An isoleucine on a short strand is the most distinctive residue of this site on the PRD domain-containing protein from Fusobacterium. It offers a hydrophobic surface beside helices rich in arginine and lysine. No lab work was done: all structures and effects here were computed.

Target: MKELLKDVQTRLKMSDEEFDMYLPDAEHTTKILKEEKIEFLPDFKLVFYAHMISLAKRLKEDIALDCGDDCPEDEVEREAIEVSEKIIIPLAEKYKRDLNRMEIVLAAIQLQLAMEMQKEN

Starting nanobody: QVQLQESGGGLVQAGGSLRLSCAASGGTISDYDMGWFRQAPGKEREFVAASDRYLGLRYYADSVRGRFTISRDNAKNTVYLEMNSLKPEDTAVYYCAAGQSEDDVDFGPEDWSFWGQGTQVTVSS

Backbone model:
Amino acid sequence: MKELLKDVQTRLKMSDEEFDMYLPDAEHTTKILKEEKIEFLPDFKLVFYAHMISLAKRLKEDIALDCGDDCPEDEVEREAIEVSEKIIIPLAEKYKRDLNRMEIVLAAIQLQLAMEMQKEN
Amino acid sequence: QVQLQESGGGLVQAGGSLRLSCAASGGTISDYDMGWFRQAPGKEREFVAASDRYLGLRYYADSVRGRFTISRDNAKNTVYLEMNSLKPEDTAVYYCAAGQSEDDVDFGPEDWSFWGQGTQVTVSS
């Protein structure tokens, strides 16, 4: 986990000071993933945590995300949406932001992929 | 190397609308994350909106959400910022930017590689 988070920090080009502000959010994400028994393959895990730290930064800086031309909401199963909500709703509350539905959907896409890959093993 | 030219700025009354254009040359906009930033006198350059190169996701600062829309026209190699319900606090020089993040779009100016010259938007009371 420590090596993964160093790789995430390097990938995002964040200073130690900035990245340390988001470490509790990464720990929260890890806690929910463990409770839900979700495991990513290593390369996908790096991408997912990079996304989740970027999401936390958007919450801190109050940046809204919107769907482009193709909104993938209908392609995501309810199970993945529920896990995404468990991660993101407490983060939105922490940063005192309104819940952004696209943030829920985008994280759920990656969670769904991880859940599907686990079933095939 | 991509070069960016903004146009469409001007003077408009509060509540009015403007459409900014950013024409790209020397590169293709579909290869870049495209963004808009603005800078008011005495303030830091701040993020306004972006469109990523992979999914076309749109990112908006809270101050412009619901009023501004970023879009692309790949055939014209041009990015737009449609600005509605303009307020005096929207007064700034608006800059188009291009970048290539491996991850989610960044909203800090330092992560964007190519910039236009800027176009002035002035919103009067």
């Amino acid at each position: 986990m420590k090596e993964l988070l160093k790789d995430v920090q390097t990938r995002l080009k964040m200073s130690d000071e900035e990245f340390d502000m988001y470490l509790p959010d990464a720990e929260h994400t890890t806690k929910i993933l463990k409770e839900e028994k979700i495991e990513f393959l290593p390369d996908f895990k790096l991408v997912f945590y990079a996304h989740m730290i970027s999401l936390a930064k958007r919450l801190k800086e109050d940046i809204a995300l919107d769907c482009g031309d193709d909104c993938p909401e209908d392609e995501v199963e309810r199970e993945a949406i529920e896990v995404s909500e468990k991660i993101i709703i407490p983060l939105a509350e922490k940063y005192k932001r309104d819940l952004n539905r696209m943030e829920i959907v985008l994280a759920a896409i990656q969670l769904q992929l991880a859940m599907e890959m686990q079933k095939e093993n | 190397q991509v070069q960016l030219q903004e146009s469409g700025g001007g003077l408009v009354q509060a509540g009015g609308s403007l459409r900014l254009s950013c024409a790209a040359s020397g590169g293709t906009i579909s290869d870049y994350d495209m963004g808009w930033f603005r800078q008011a006198p005495g303030k830091e350059r701040e993020f306004v909106a972006a469109s990523d190169r992979y999914l076309g996701l749109r990112y908006y600062a809270d101050s412009v959400r619901g009023r501004f829309t970023i879009s692309r026209d790949n055939a014209k190699n041009t990015v737009y910022l449609e600005m509605n319900s303009l307020k005096p606090e929207d007064t700034a020089v608006y800059y188009c930017a291009a970048g290539q993040s491996e991850d989610d779009v960044d909203f800090g100016p330092e992560d964007w590689s190519f910039w236009g010259q800027g176009t002035q938007v002035t919103v009067s009371s």

Numbering runs sequentially along each chain, not by an antibody scheme. In the starting model, the binder's CDR2 and adjoining framework lay along the target strand from I63 to D66, while CDR3 reached the helices. Each candidate changed the binder and was compared with the incumbent, the best design up to then.

## Candidate 1: D103Q and F107E

In CDR3, D103 formed a salt bridge with target R11 and touched L12, while F107 rested against target R58 and I63. The predicted verdict was a large loss. No reliable pose emerged. Removing a charge pair and placing an acid beside I63 could each have contributed.

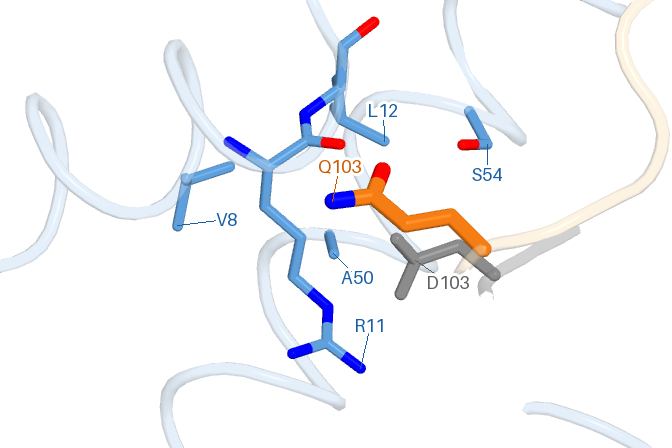
D103Q overlaid on the earlier pose near target R11 and L12, with the old side chain gray, the new one orange and target residues blue. Each close-up shows one of several predicted models, with close polar atoms joined by dashes; only those that persist from model to model count as bonds in the text.

## Candidate 2: Y54R and D111N

Neither Y54 in CDR2 nor D111 in CDR3 had a lasting target contact. Against the incumbent, the pair raised predicted affinity, and both changes were kept. R54 still made no consistent contact, and N111 only grazed target K13, which does little to explain the gain.

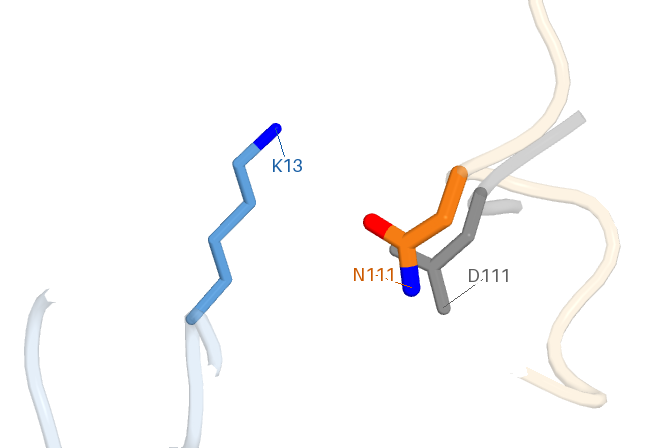
D111N with target K13.

## Candidate 3: L57Q and D104Q

L57 in CDR2 lay against target L65 and L106. D104 in CDR3 hydrogen-bonded to target H51, touched S54 and paired with R58. With both glutamines in place, the target was predicted to be engaged far worse. The binder had no dependable placement, plausibly because it gave up both a hydrophobic contact and a charged anchor.

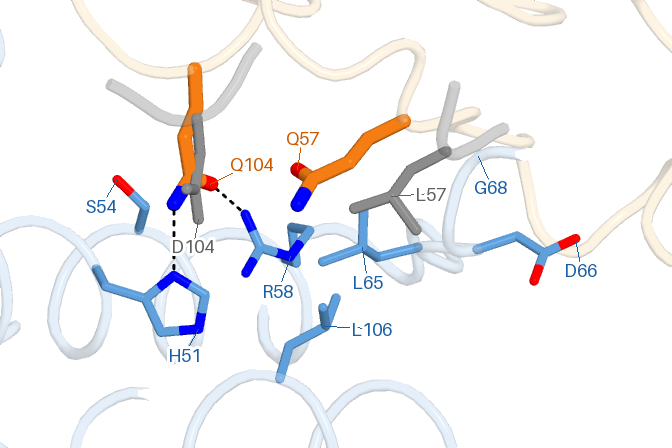
L57Q and D104Q with target H51, S54, R58, L65 and L106.

## Candidate 4: Y59I and F107L

Y59 in CDR2 covered target R58, I63 and L65, and F107 shared the first two. Swapped into the incumbent, these changes severely impaired modelled binding. The pose became uncertain. Both replacements were hydrophobic, so shape or Y59's hydroxyl may have mattered, though neither change was isolated.

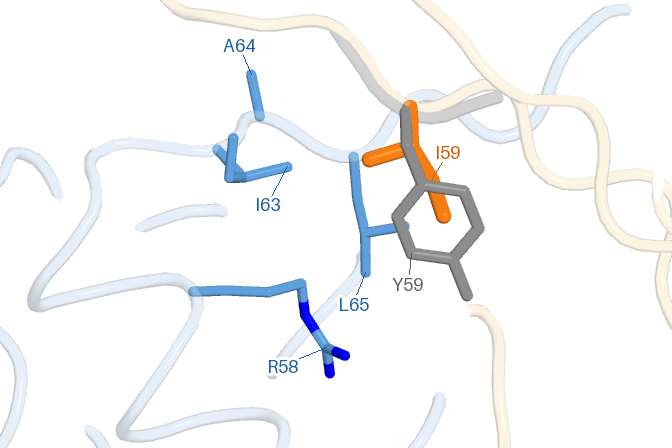
Y59I overlaid on the earlier pose near target R58, I63 and L65.

## Candidate 5: F107I

This time F107, lying against target R58 and I63, changed alone. Predicted affinity moved upward, and the change was carried forward. I107 kept both contacts and added target K57 and E61, although binder D103 left target L12. The branched side chain probably fitted better between I63 and the aliphatic stems of the charged residues.

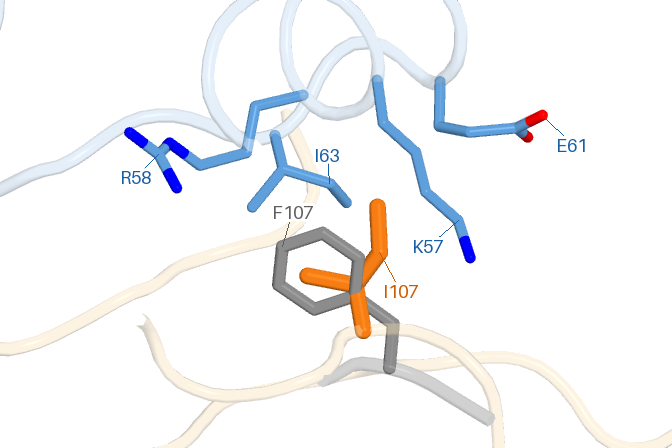
F107I with target K57, R58, E61 and I63.

## Candidate 6: D103I

D103 still held its salt bridge to target R11. The variant's computed affinity sank far below the incumbent's. I103 turned to target V47 and A50, and binder I107 lost target R58. The new hydrophobic contacts apparently could not replace the charge pair.

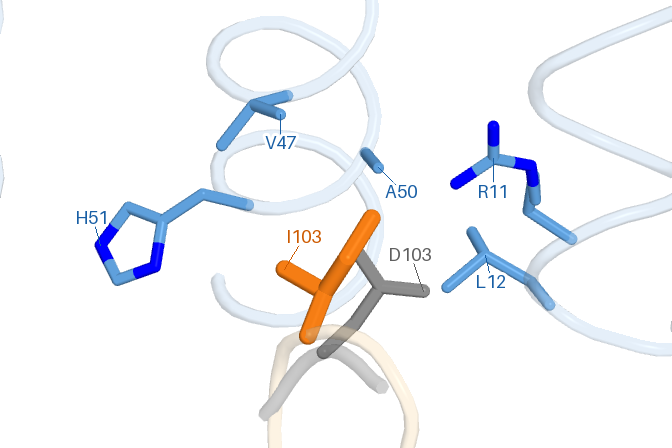
D103I with target R11, V47 and A50.

## Candidate 7: R58A

The binder's R58, in CDR2, held target D66 through a backbone hydrogen bond, side-chain packing and a salt bridge. The computed verdict was a heavy loss. A58 retained only the backbone bond, suggesting that the arginine side chain added substantially to the strand pairing.

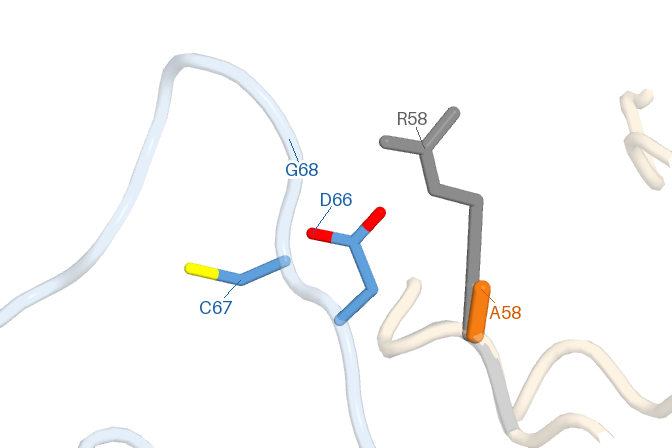
Binder R58A with target D66, C67 and G68.

## Candidate 8: L57A

L57 now nestled against target M102 and L106. Relative to the incumbent, alanine sharply lowered predicted affinity. A57 merely brushed target L65 and D66; binder R58 also lost its packing against target D66, and I107 lost target R58. Leucine probably filled a hydrophobic patch that a methyl group could not reach.

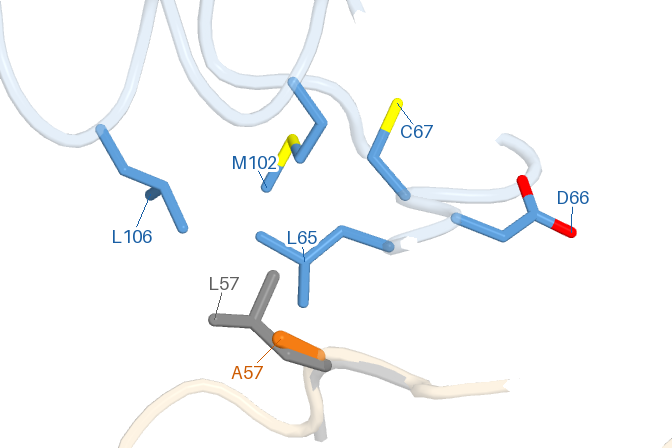
L57A with target L65, D66, M102 and L106.

## Candidate 9: V105P and G108D

In CDR3, V105 had no regular target contact and G108 skimmed target K57. With the pair in place, modelled engagement was about as good as the incumbent's, and neither change was adopted. P105 stayed clear, while D108 bridged to K57 but approached the like-charged target E18. Binder Y60 lost target D66 and I107 lost target R58, so gains and costs may have cancelled.

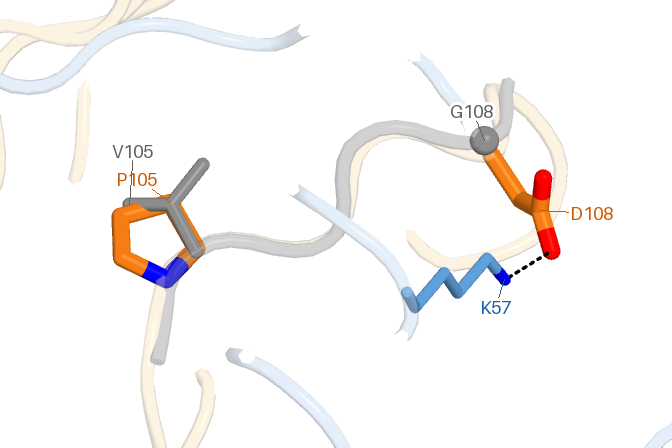
V105P and G108D with target K57.

## Candidate 10: L57H and D104L

L57 contacted target M102 and L106, and D104 engaged target H51, S54 and R58. Substituting both greatly weakened predicted binding. No convincing complex formed. Histidine is probably too polar for the hydrophobic patch, and leucine cannot reproduce aspartate's hydrogen bond or salt bridge; either could have been responsible.

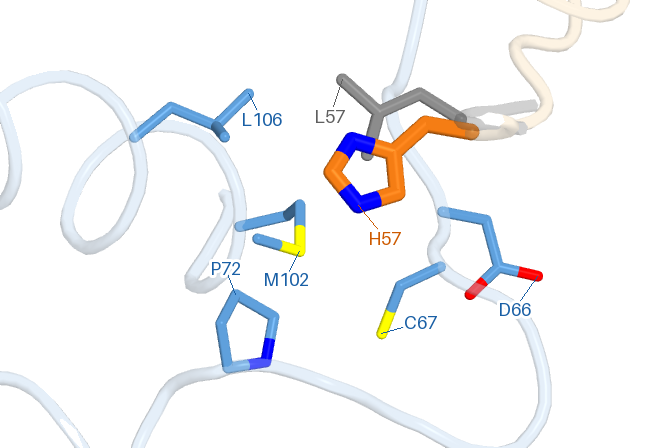
L57H overlaid on the earlier pose near target M102 and L106.

## Candidate 11: D106P and G108D

D106 in CDR3 formed a salt bridge with target K57, which G108 only skimmed. Under these changes, expected affinity rose, and both joined the incumbent. P106 made no persistent contact, D108 took over the bridge despite nearby target E18, and binder D103 regained target L12. Since G108D brought no gain alongside V105P, the benefit may have come from relocating the acid, from proline stiffening the loop at 106, or both.

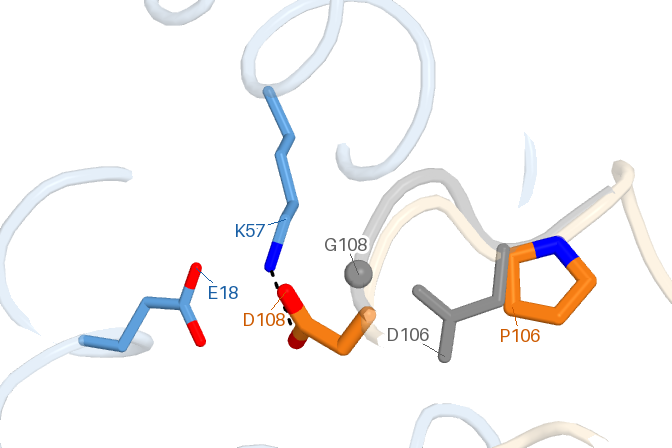
D106P and G108D with target E18 and K57.

## Candidate 12: D108N and N111S

D108 paired with target K57 near E18, and N111 now leaned against target K13. The variant's predicted affinity fell below the incumbent's. N108 only glanced off K57, and S111 had no stable contact. Relief from E18's charge apparently did not repay the two lost interactions.

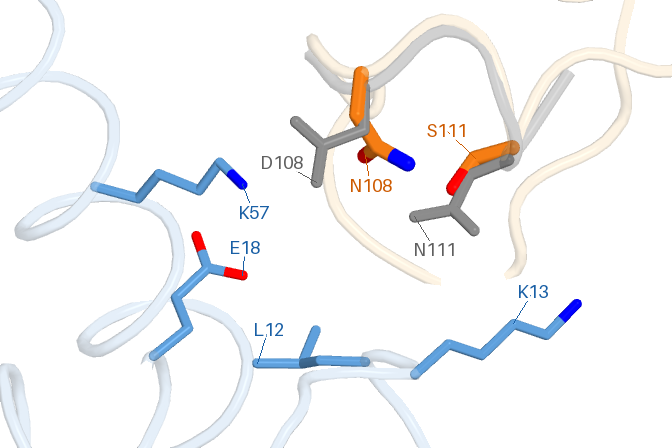
D108N and N111S with target K13, E18 and K57.

## Candidate 13: G56L and Y59K

G56 in CDR2 made no sustained contact, whereas Y59 spanned target R58, I63 and L65. The modelled verdict was a steep loss. The binder could not be placed reliably. Lysine would replace a broad ring with a positive charge near target R58, though leucine might also have strained the loop at 56.

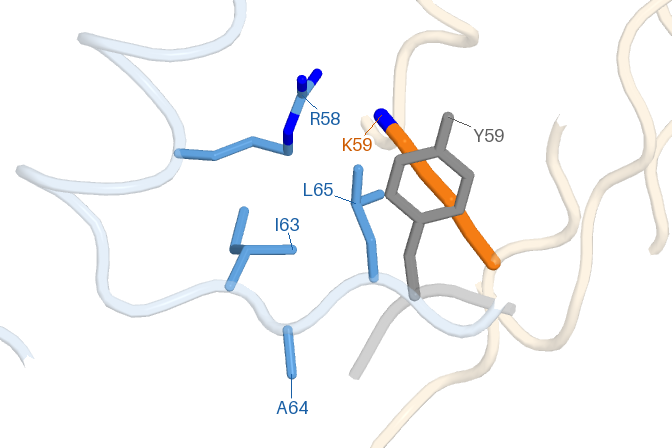
Y59K overlaid with target R58, I63 and L65.

## Candidate 14: D103E and I107F

D103 bridged to target R11 and touched L12; I107 met target K57, R58 and I63. From the incumbent's baseline, the pair lowered predicted affinity drastically. E103 kept its contacts and added target A50, F107 lost K57, and binder L57 gained target L65. The contacts hardly explain so large a fall. The reversal at 107 probably cost something, and the longer acid may have displaced the loop.

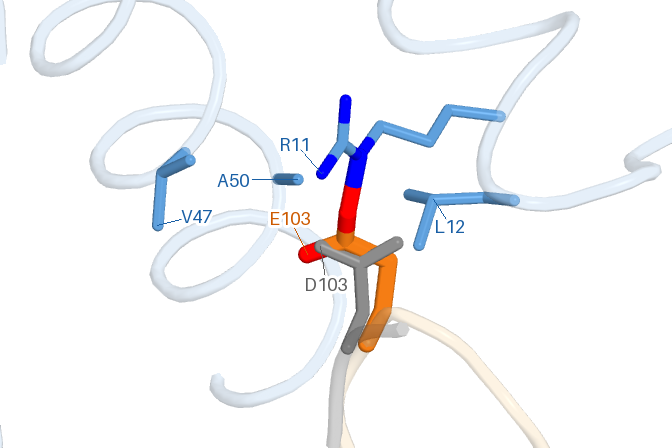
D103E with target R11, L12 and A50.

## Candidate 15: E102I and I107F

E102 in CDR3 was in faint contact with target R11, and I107 lay against target K57, R58 and I63. With both replaced, predicted engagement was much poorer. No trustworthy pose remained. Beyond the return of phenylalanine, losing an acid near R11 may have weakened electrostatic attraction.

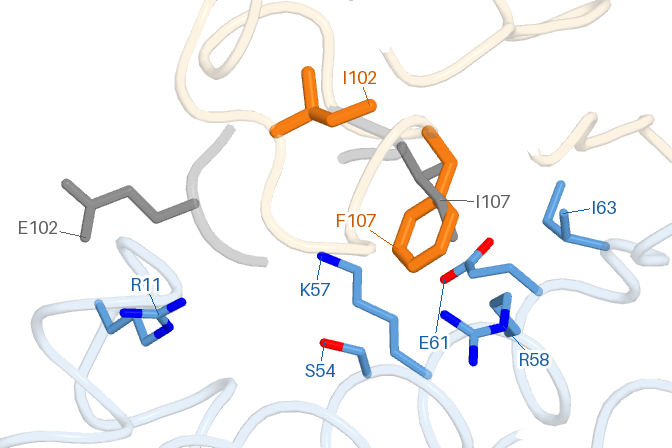
E102I and I107F with target R11, K57, R58 and I63.

## Candidate 16: D52E and I107F

D52 in CDR2 had no enduring target contact, while I107 touched target K57, R58 and I63. Introduced into the incumbent, the changes impaired computed binding. E52 remained out of contact, F107 again missed K57, and binder L57 traded target M102 for L65. This fitted the earlier preference for isoleucine, although D52E could have contributed.

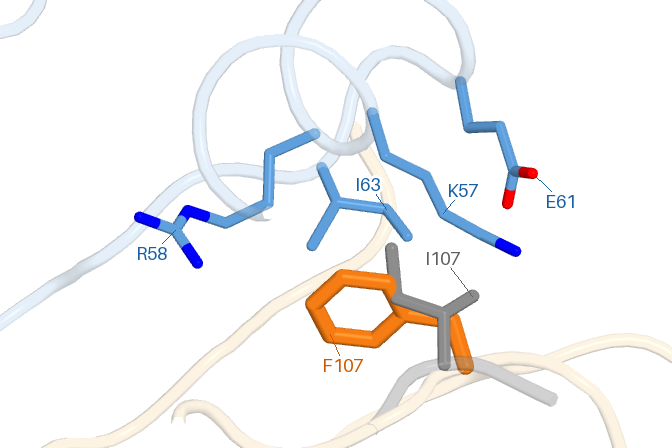
I107F with target K57, R58, E61 and I63.

## Candidate 17: G56R and R58Q

G56 had no settled contact, and binder R58 gripped target D66 with both backbone and side chain. Under this pair, predicted affinity moved downward. R56 found no steady partner, and Q58 kept only the backbone bond. As with alanine, the missing salt bridge and packing were the likely cost.

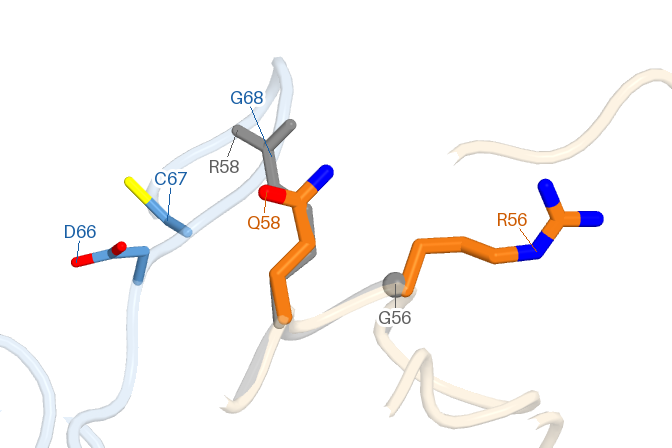
Binder G56R and R58Q with target D66, C67 and G68.

## What the predictions favor

Candidate 11 was the best overall, carrying Y54R, D106P, F107I, G108D and D111N. Its modelled interface was confident, and its predicted binding far exceeded the starting design's.

Final sequence: QVQLQESGGGLVQAGGSLRLSCAASGGTISDYDMGWFRQAPGKEREFVAASDRRLGLRYYADSVRGRFTISRDNAKNTVYLEMNSLKPEDTAVYYCAAGQSEDDVPIDPENWSFWGQGTQVTVSS

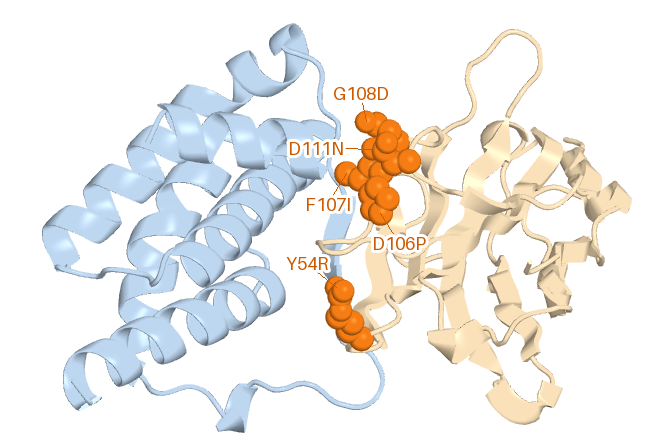
The final complex, with the target pale blue, the binder pale orange and side chains differing from the start as orange spheres.

Along the target strand, the models favored backbone pairing from binder positions 58, 60 and 62 to target D66, A64 and D62, reinforced by arginine at binder 58. They favored leucine at 57 against target C67, M102 and L106. Target I63 was covered by binder F47, Y59 and I107. Isoleucine outperformed phenylalanine at 107, while tyrosine at 59 was only tested in paired changes.

On the helices, the predictions favored aspartates: binder 103 for target R11, 104 for target H51 and R58, and 108 for target K57, with proline at 106. N111 added a contact with target K13. The evidence for these was strongest at 103, as the others changed only in pairs.

The predictions argued against shrinking L57 or making it polar, removing the binder's R58 side chain, or exchanging the anchoring aspartates for neutral residues. Even glutamate at 103, salt bridge intact, should not be assumed to substitute for aspartate.